Refining an antibody against an Rrf2 family regulator

The target is an Rrf2 family transcriptional regulator from Caldisericota, possibly just one domain of it. Its binding site combines a polar, charged loop with neighbouring helices that offer some hydrophobic surface.

Target sequence: MVITSLEGYALRALVYIALKENKKASVSEIAEKNGISFSYILRICSTLREKGILESNKGRKGGYTLKRDPSTISLLEVVKAVGKDSIEIKCDFGKNKAANCYNIDCMLMPEWKKIKIKFNNLMSDIKLSNFIQGGLNASPANKGC

Starting antibody Fv: VH: QVQLQESGPGLVKPSETLSLTCTVSGFSVSSYSWHWVRQAPGKGLEWLGVIDDEGETDYNTPFTSRLTISVDTSKNQFSLKLSSVTAADTAVYYCARSALNTFDHWGQGTLVTVSS VL: EIVLTQSPDFQSVTPKEKVTITCRASQSVIIFLHWYQQKPDQSPKLLIKHAKSLESGIPSRFSGSGSGTDFTLTINSLEAEDAATYYCQQGWKYPRTFGQGTKLEIK

Structure prediction before any mutation:
Amino acid sequence: MVITSLEGYALRALVYIALKENKKASVSEIAEKNGISFSYILRICSTLREKGILESNKGRKGGYTLKRDPSTISLLEVVKAVGKDSIEIKCDFGKNKAANCYNIDCMLMPEWKKIKIKFNNLMSDIKLSNFIQGGLNASPANKGC
Amino acid sequence: QVQLQESGPGLVKPSETLSLTCTVSGFSVSSYSWHWVRQAPGKGLEWLGVIDDEGETDYNTPFTSRLTISVDTSKNQFSLKLSSVTAADTAVYYCARSALNTFDHWGQGTLVTVSS
Amino acid sequence: EIVLTQSPDFQSVTPKEKVTITCRASQSVIIFLHWYQQKPDQSPKLLIKHAKSLESGIPSRFSGSGSGTDFTLTINSLEAEDAATYYCQQGWKYPRTFGQGTKLEIK
């Protein structure tokens, strides 16, 4: 399993906003200060707003703020909001489908499902507030991560 | 090395406007959030408001109708105006820099007395 | 508005002893809780930032702990120069707020 750039950029954007003095940042600001493309940040912020993690502010100096307390926002929630499930079990059915046990989906699927639940529980226990603490140790506000 | 110094009249008459300036050296006033905090004699610290690096202000609720914070980038200063003062506004006034949500540099403070 | 309540308001302490001051927030401030020392006729001085990080130049006898709503400042071996008033301050939301202060005196 690999955390993709989309999930990483979402966490960077959320931590950046949380570290701001007024807890607000525009897409432009987030993209520039973190060295991430504007189109990625635009997509990420729009998606996080739709999922109730960010809210947009109107006005000339509009931007995004956190809609919820970071201690209530799980890593699992962020990953599911901007990406796919935390783990996907893919068999190479296109190449080896005929070798499946009795033409049933993988006999290991019940155990794969248990493994997926354990990963989701782990990610559900990790909160955005944990990442904010890490960000405070990593760099000043004028540098990403 | 960042230094902050408050300046302004030490005596202000009731109903008039208290006006203070904070002169910043060692850093651009355009880079950080700049705050005013006061302390009445024998009392605790009271946050008044902020002006940020984009010129946006936020004021503590009791002061929203009387307080103005502004910045003069050409002089590297930021200022406080508090209108319609009373004896309750007698305090030591501090300017402060905020970095990463902390007040890491403070001015020396200036006592302003509101008296007839 | 986030209210910060310090305890105790006042403490008279023997040199070399351990001192503990607490700060309770009315809602979570995560780790955006900071401690300041103020001596008579002086400006406040930052001691501890972000709950537990010691500011540069502050003696190692000072330490901080906590997260969320409950925070503690500890002075492990009190020195005479530590007689002062101590304030907690939250940096999570506007308006920024301070605790009411804890005055330490030396016996």

HC and LC denote the antibody's heavy and light chains, and residues without either label belong to the target. Numbering is sequential along each chain. All structures and binding outcomes here are computed predictions, not measurements.

In the starting design, HC S33, HC S98, LC Y94 and LC R96 gather around E21 in the target loop. HC E56 forms a salt bridge with K61, while LC I31, LC F32 and LC H50 rest against L136.

The first variant is HC S31D + HC N101T, and here the pair lowers predicted binding. HC S31 has no stable contact, but HC N101, in CDR-H3, hydrogen bonds to K23, to the L19 backbone and, through its own backbone, to E21. The variant cannot be placed reliably on the target. Threonine may lack the reach of the asparagine amide, though either substitution could be responsible.

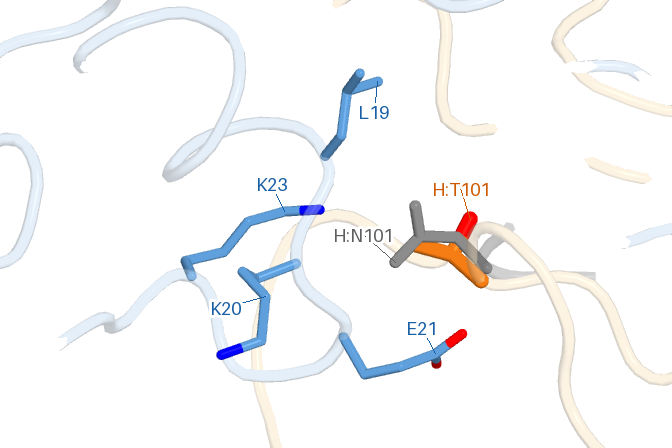
HC N101T, with the old side chain gray, the new one orange, and target residues L19, K20, E21 and K23 blue. Only one of the repeated predictions is pictured each time, with dashes for its possible hydrogen bonds; a bond that most other predictions lack is treated as absent in the text.

The binder is next changed by HC L100V + LC I31E. What follows is weaker predicted binding. HC L100 originally bonds to E21 through its backbone, and LC I31 lies against Q133 and L136. A charge beside that leucine could be costly, but no dependable pose emerges to explain the loss.

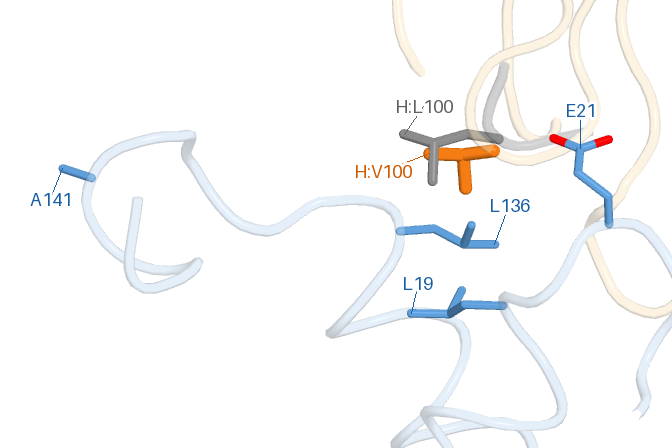
HC L100V with target residues L19, E21, L136 and A141.

If LC G91S goes ahead, the starting design is predicted to be outperformed. The CDR-L3 glycine only grazes K23, whereas the serine bonds to it through its backbone. The pose shifts: HC H35 gains a hydrogen bond to E21 and HC L100 meets L19, while HC L100 and HC N101 lose their backbone bonds to E21. Serine may help by restricting a flexible loop. This variant becomes the incumbent, the design on which further substitutions are made.

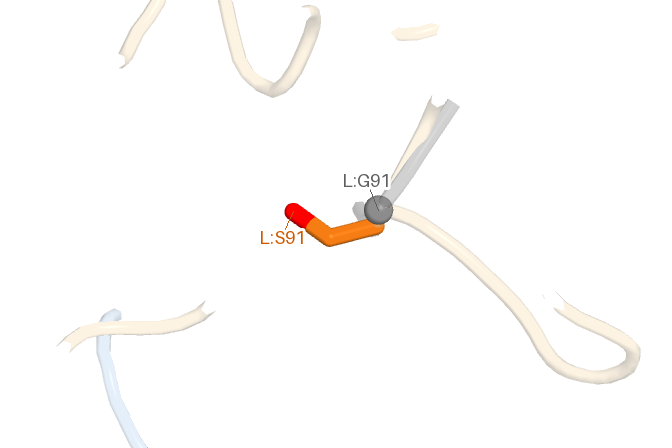
LC G91S, with no target residue near enough to draw.

Here HC N101F sharply lowers predicted binding. In the incumbent, the asparagine hydrogen bonds to K23 and the backbones of L19 and K20. Phenylalanine is bulkier and its ring cannot make these bonds, which probably explains why the variant finds no convincing position.

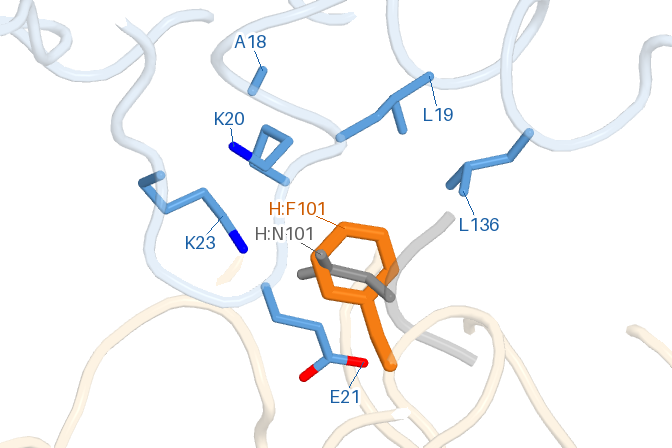
HC N101F among target residues A18, L19, K20, E21, K23 and L136.

The binder is changed by HC D52L + LC I30V, with no net effect on predicted binding. HC D52 only brushes N22, while leucine sits against E21 and N22. At LC position 30, valine keeps isoleucine's contact with D69. LC Y94 gains hydrogen bonds to E21, but HC N101 loses its packing against L19 and LC K49 leaves L136. These changes may cancel, and the incumbent stays.

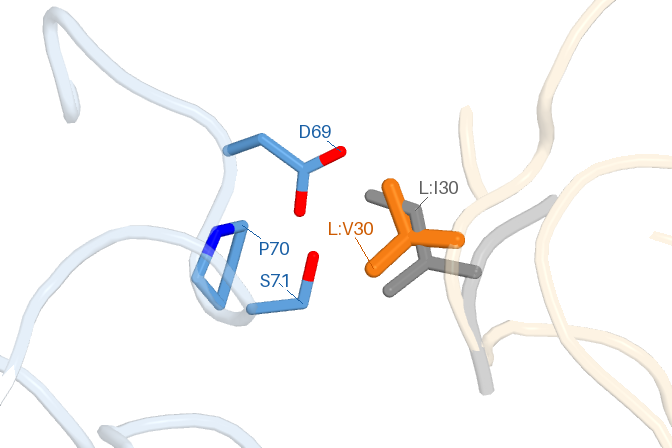
LC I30V beside target residues D69, P70 and S71.

If HC E56D is made, the incumbent is expected to be roughly matched. The shorter aspartate gives up the salt bridge and scarcely reaches K61, suggesting that this charge pair contributes little. Glutamate is retained.

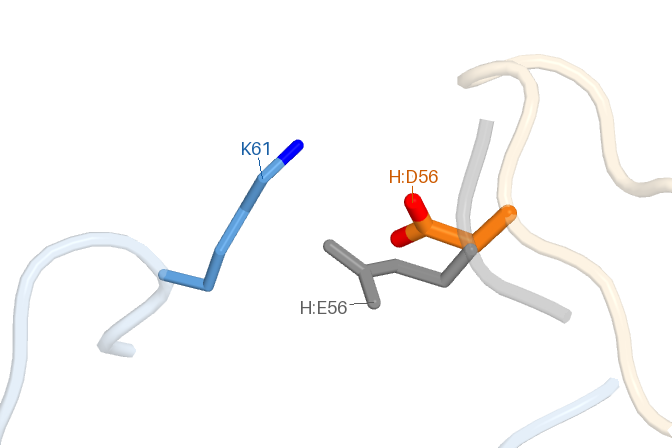
HC E56D and target residue K61.

Here HC L100Q + HC N101Y greatly reduces modelled binding. The pair replaces a leucine resting on L19 and the asparagine bonded to the target loop, leaving no trustworthy pose. As with phenylalanine, a ring at HC position 101 may not fit, though the glutamine could also contribute.

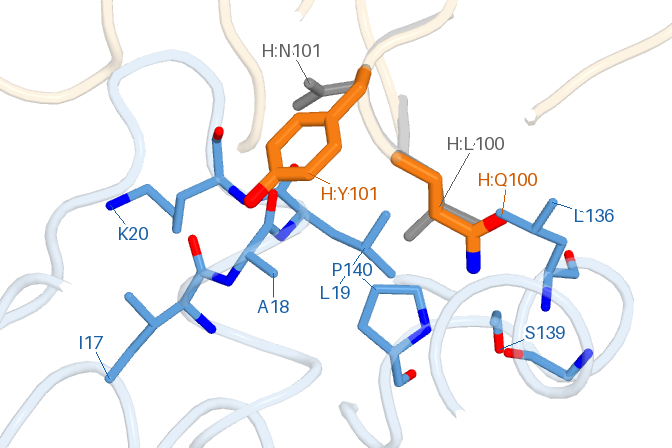
HC L100Q + HC N101Y laid onto the earlier design's pose, near target residues including L19, K20 and L136.

The binder is changed by HC D53W + LC I30K. What follows is a large predicted impairment. HC D53 sits near the similarly charged E29 and LC I30 touches D69, so removing a repulsion and adding a complementary charge look reasonable. Yet the complex cannot be modelled with confidence, and the contacts do not say why.

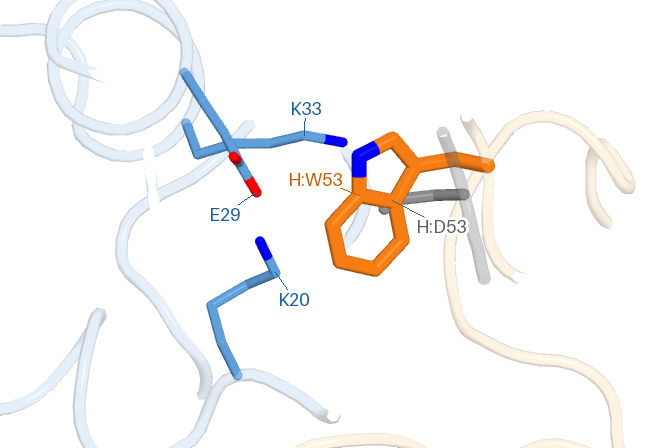
HC D53W laid onto the earlier design's pose, with target residues K20, E29 and K33.

If HC L100R + HC N101Y goes ahead, the incumbent is predicted to remain much the better binder. The leucine against L19 and the hydrogen-bonding asparagine are again replaced, and the pose is again uncertain. Tyrosine fares badly with either neighbour, which points toward HC position 101 without isolating it.

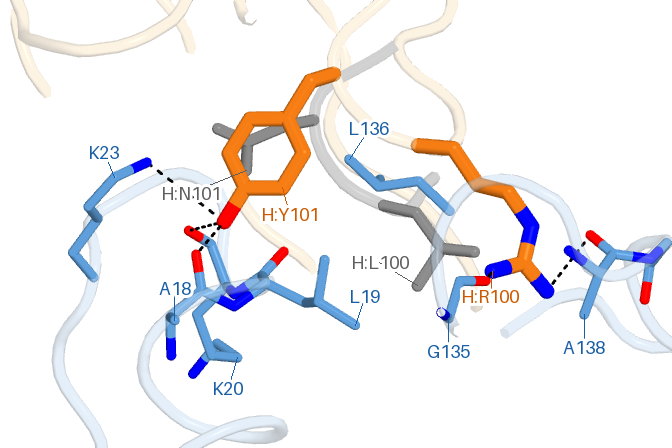
HC L100R + HC N101Y with target residues including L19, K20, K23 and L136.

Here LC K49W + LC K52Q lowers computed binding. The framework residue LC K49 leans on L136, but tryptophan finds no lasting contact. Glutamine at LC position 52 preserves the contact with Q133. HC L100 picks up K143, while HC N101 loses its bond to the K20 backbone and LC H50 leaves L19, so the cost may be partly indirect.

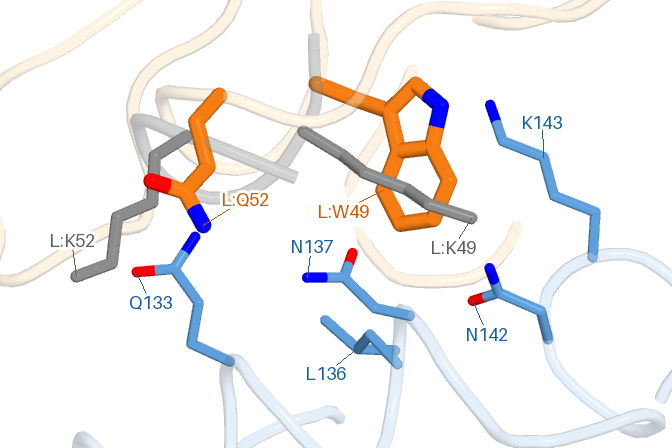
LC K49W + LC K52Q with target residues Q133, L136, N137, N142 and K143.

The binder is changed by LC I30V + LC S53I, and predicted binding is enhanced. Valine touches P70 as well as D69. In CDR-L2, serine's hydrogen bond to the Q133 backbone gives way to isoleucine packed against Q133 and N137. Covering more of this helix plausibly helps, although neither substitution is tested alone. Both join LC G91S in the incumbent.

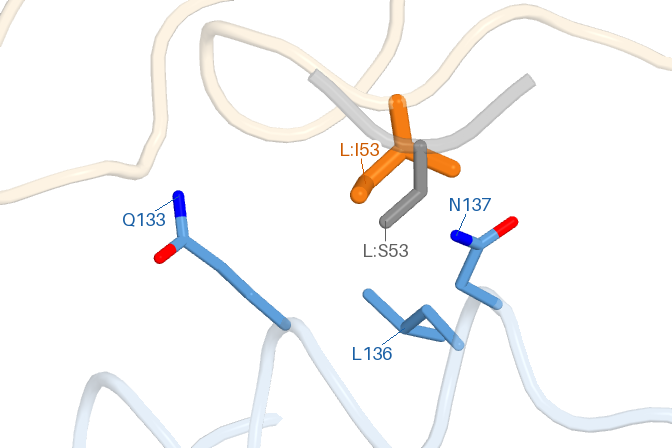
LC S53I beside target residues Q133, L136 and N137.

If HC E54Q + LC I31D is introduced, the incumbent is expected to be surpassed. HC E54 carries a negative charge close to E29, whereas neutral glutamine rests against E29 and bonds to K61 through its own backbone. LC I31 contacts S129, I132 and Q133, of which aspartate keeps only Q133. Relief of repulsion is a likely explanation, but the credit cannot be divided. Both substitutions are carried forward.

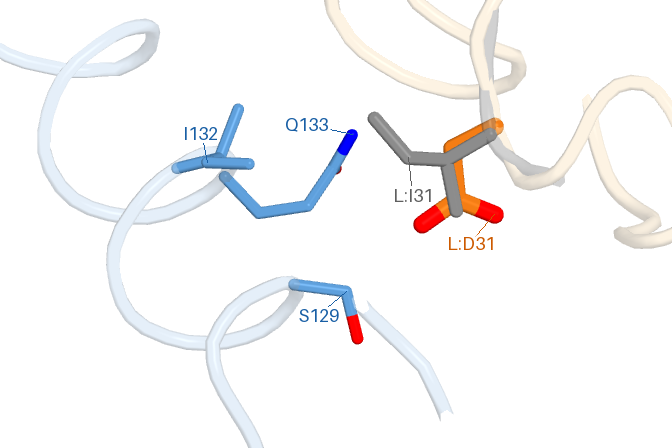
LC I31D with target residues S129, I132 and Q133.

Here HC D52G weakens predicted binding severely. The aspartate only skims E21 and N22, and glycine makes no stable contact. Elsewhere, HC E56 loses packing against K61, as does LC V30 against D69. Since leucine is tolerated in an earlier variant, this position may need a side chain to support CDR-H2 more than it needs a charge.

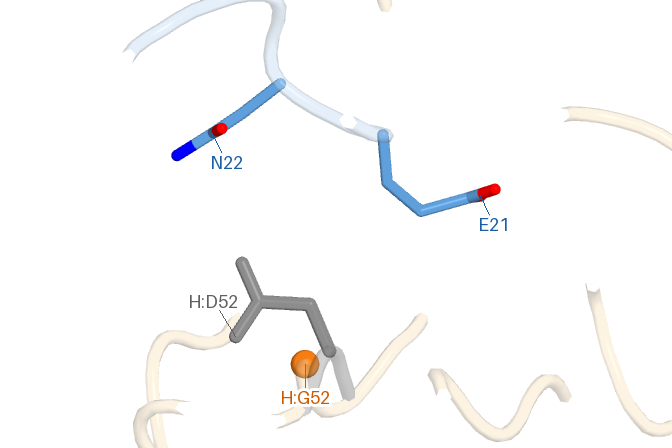
HC D52G near target residues E21 and N22.

The binder is changed by HC D52V + LC R96A. What follows is a steep fall in predicted binding. The arginine holds E21 through a salt bridge and a hydrogen bond to its backbone, and neither new residue keeps a target contact. The pose shifts, and HC H35 also lets go of E21. Losing this grip probably matters, although the valine may share the blame.

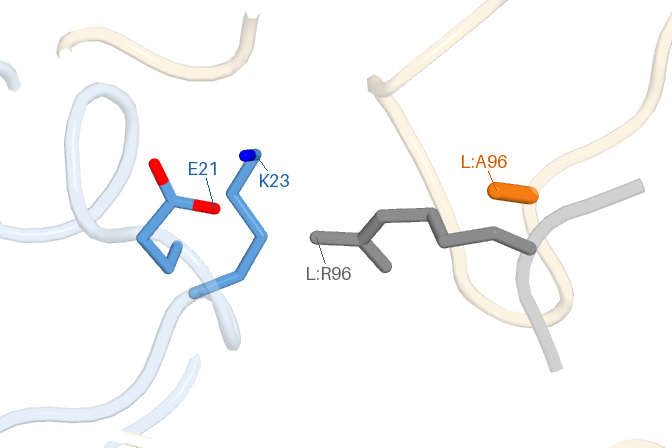
LC R96A with target residues E21 and K23.

If HC L100V goes ahead alone, the incumbent is predicted to stay the better binder. Leucine now rests on L136, while valine touches both L19 and L136. HC H35, however, loses its packing against E21. Valine branches close to the backbone and may disturb that fit, outweighing the added contact.

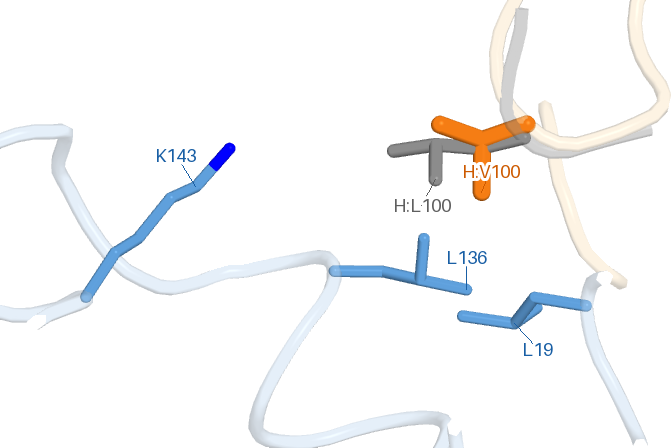
HC L100V with target residues L19, L136 and K143.

The best design overall carries HC E54Q + LC I30V + LC I31D + LC S53I + LC G91S. It is predicted to bind far better than the start, with moderate confidence in the modelled interface.

Final sequence: VH: QVQLQESGPGLVKPSETLSLTCTVSGFSVSSYSWHWVRQAPGKGLEWLGVIDDQGETDYNTPFTSRLTISVDTSKNQFSLKLSSVTAADTAVYYCARSALNTFDHWGQGTLVTVSS VL: EIVLTQSPDFQSVTPKEKVTITCRASQSVVDFLHWYQQKPDQSPKLLIKHAKILESGIPSRFSGSGSGTDFTLTINSLEAEDAATYYCQQSWKYPRTFGQGTKLEIK

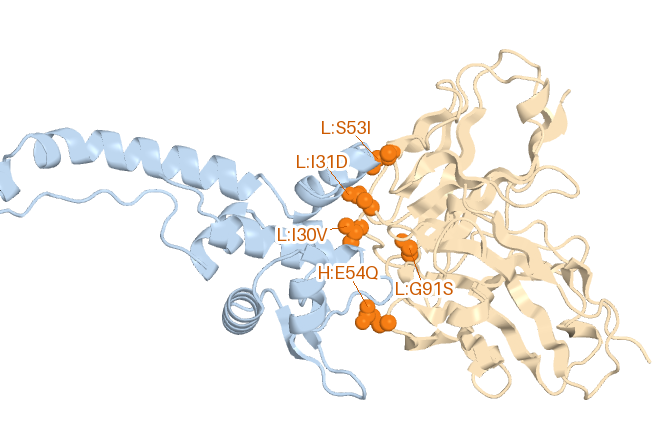
The final complex, with the target pale blue, the antibody pale orange and side chains that differ from the start as orange spheres.

The predictions favor a binder that grips the target loop with well-placed polar groups. LC R96 supplies a positive partner for E21, supported by hydrogen bonds from HC S33, HC H35, HC S98 and LC Y94. A compact amide at HC N101 links L19 and K23, and serine at LC position 91 adds a backbone bond to K23. Around this core, the preferred design uses hydrophobic side chains: HC L100 and LC I53 against L136, and LC V30 and LC W92 against P70. It also has neutral HC Q54 facing E29, adopted together with LC D31 beside Q133.

Either acidic side chain appears acceptable at HC position 56. The predictions argue against aromatic rings at HC position 101, valine at HC position 100 and glycine at HC position 52 and, less directly, against removing the arginine that holds E21.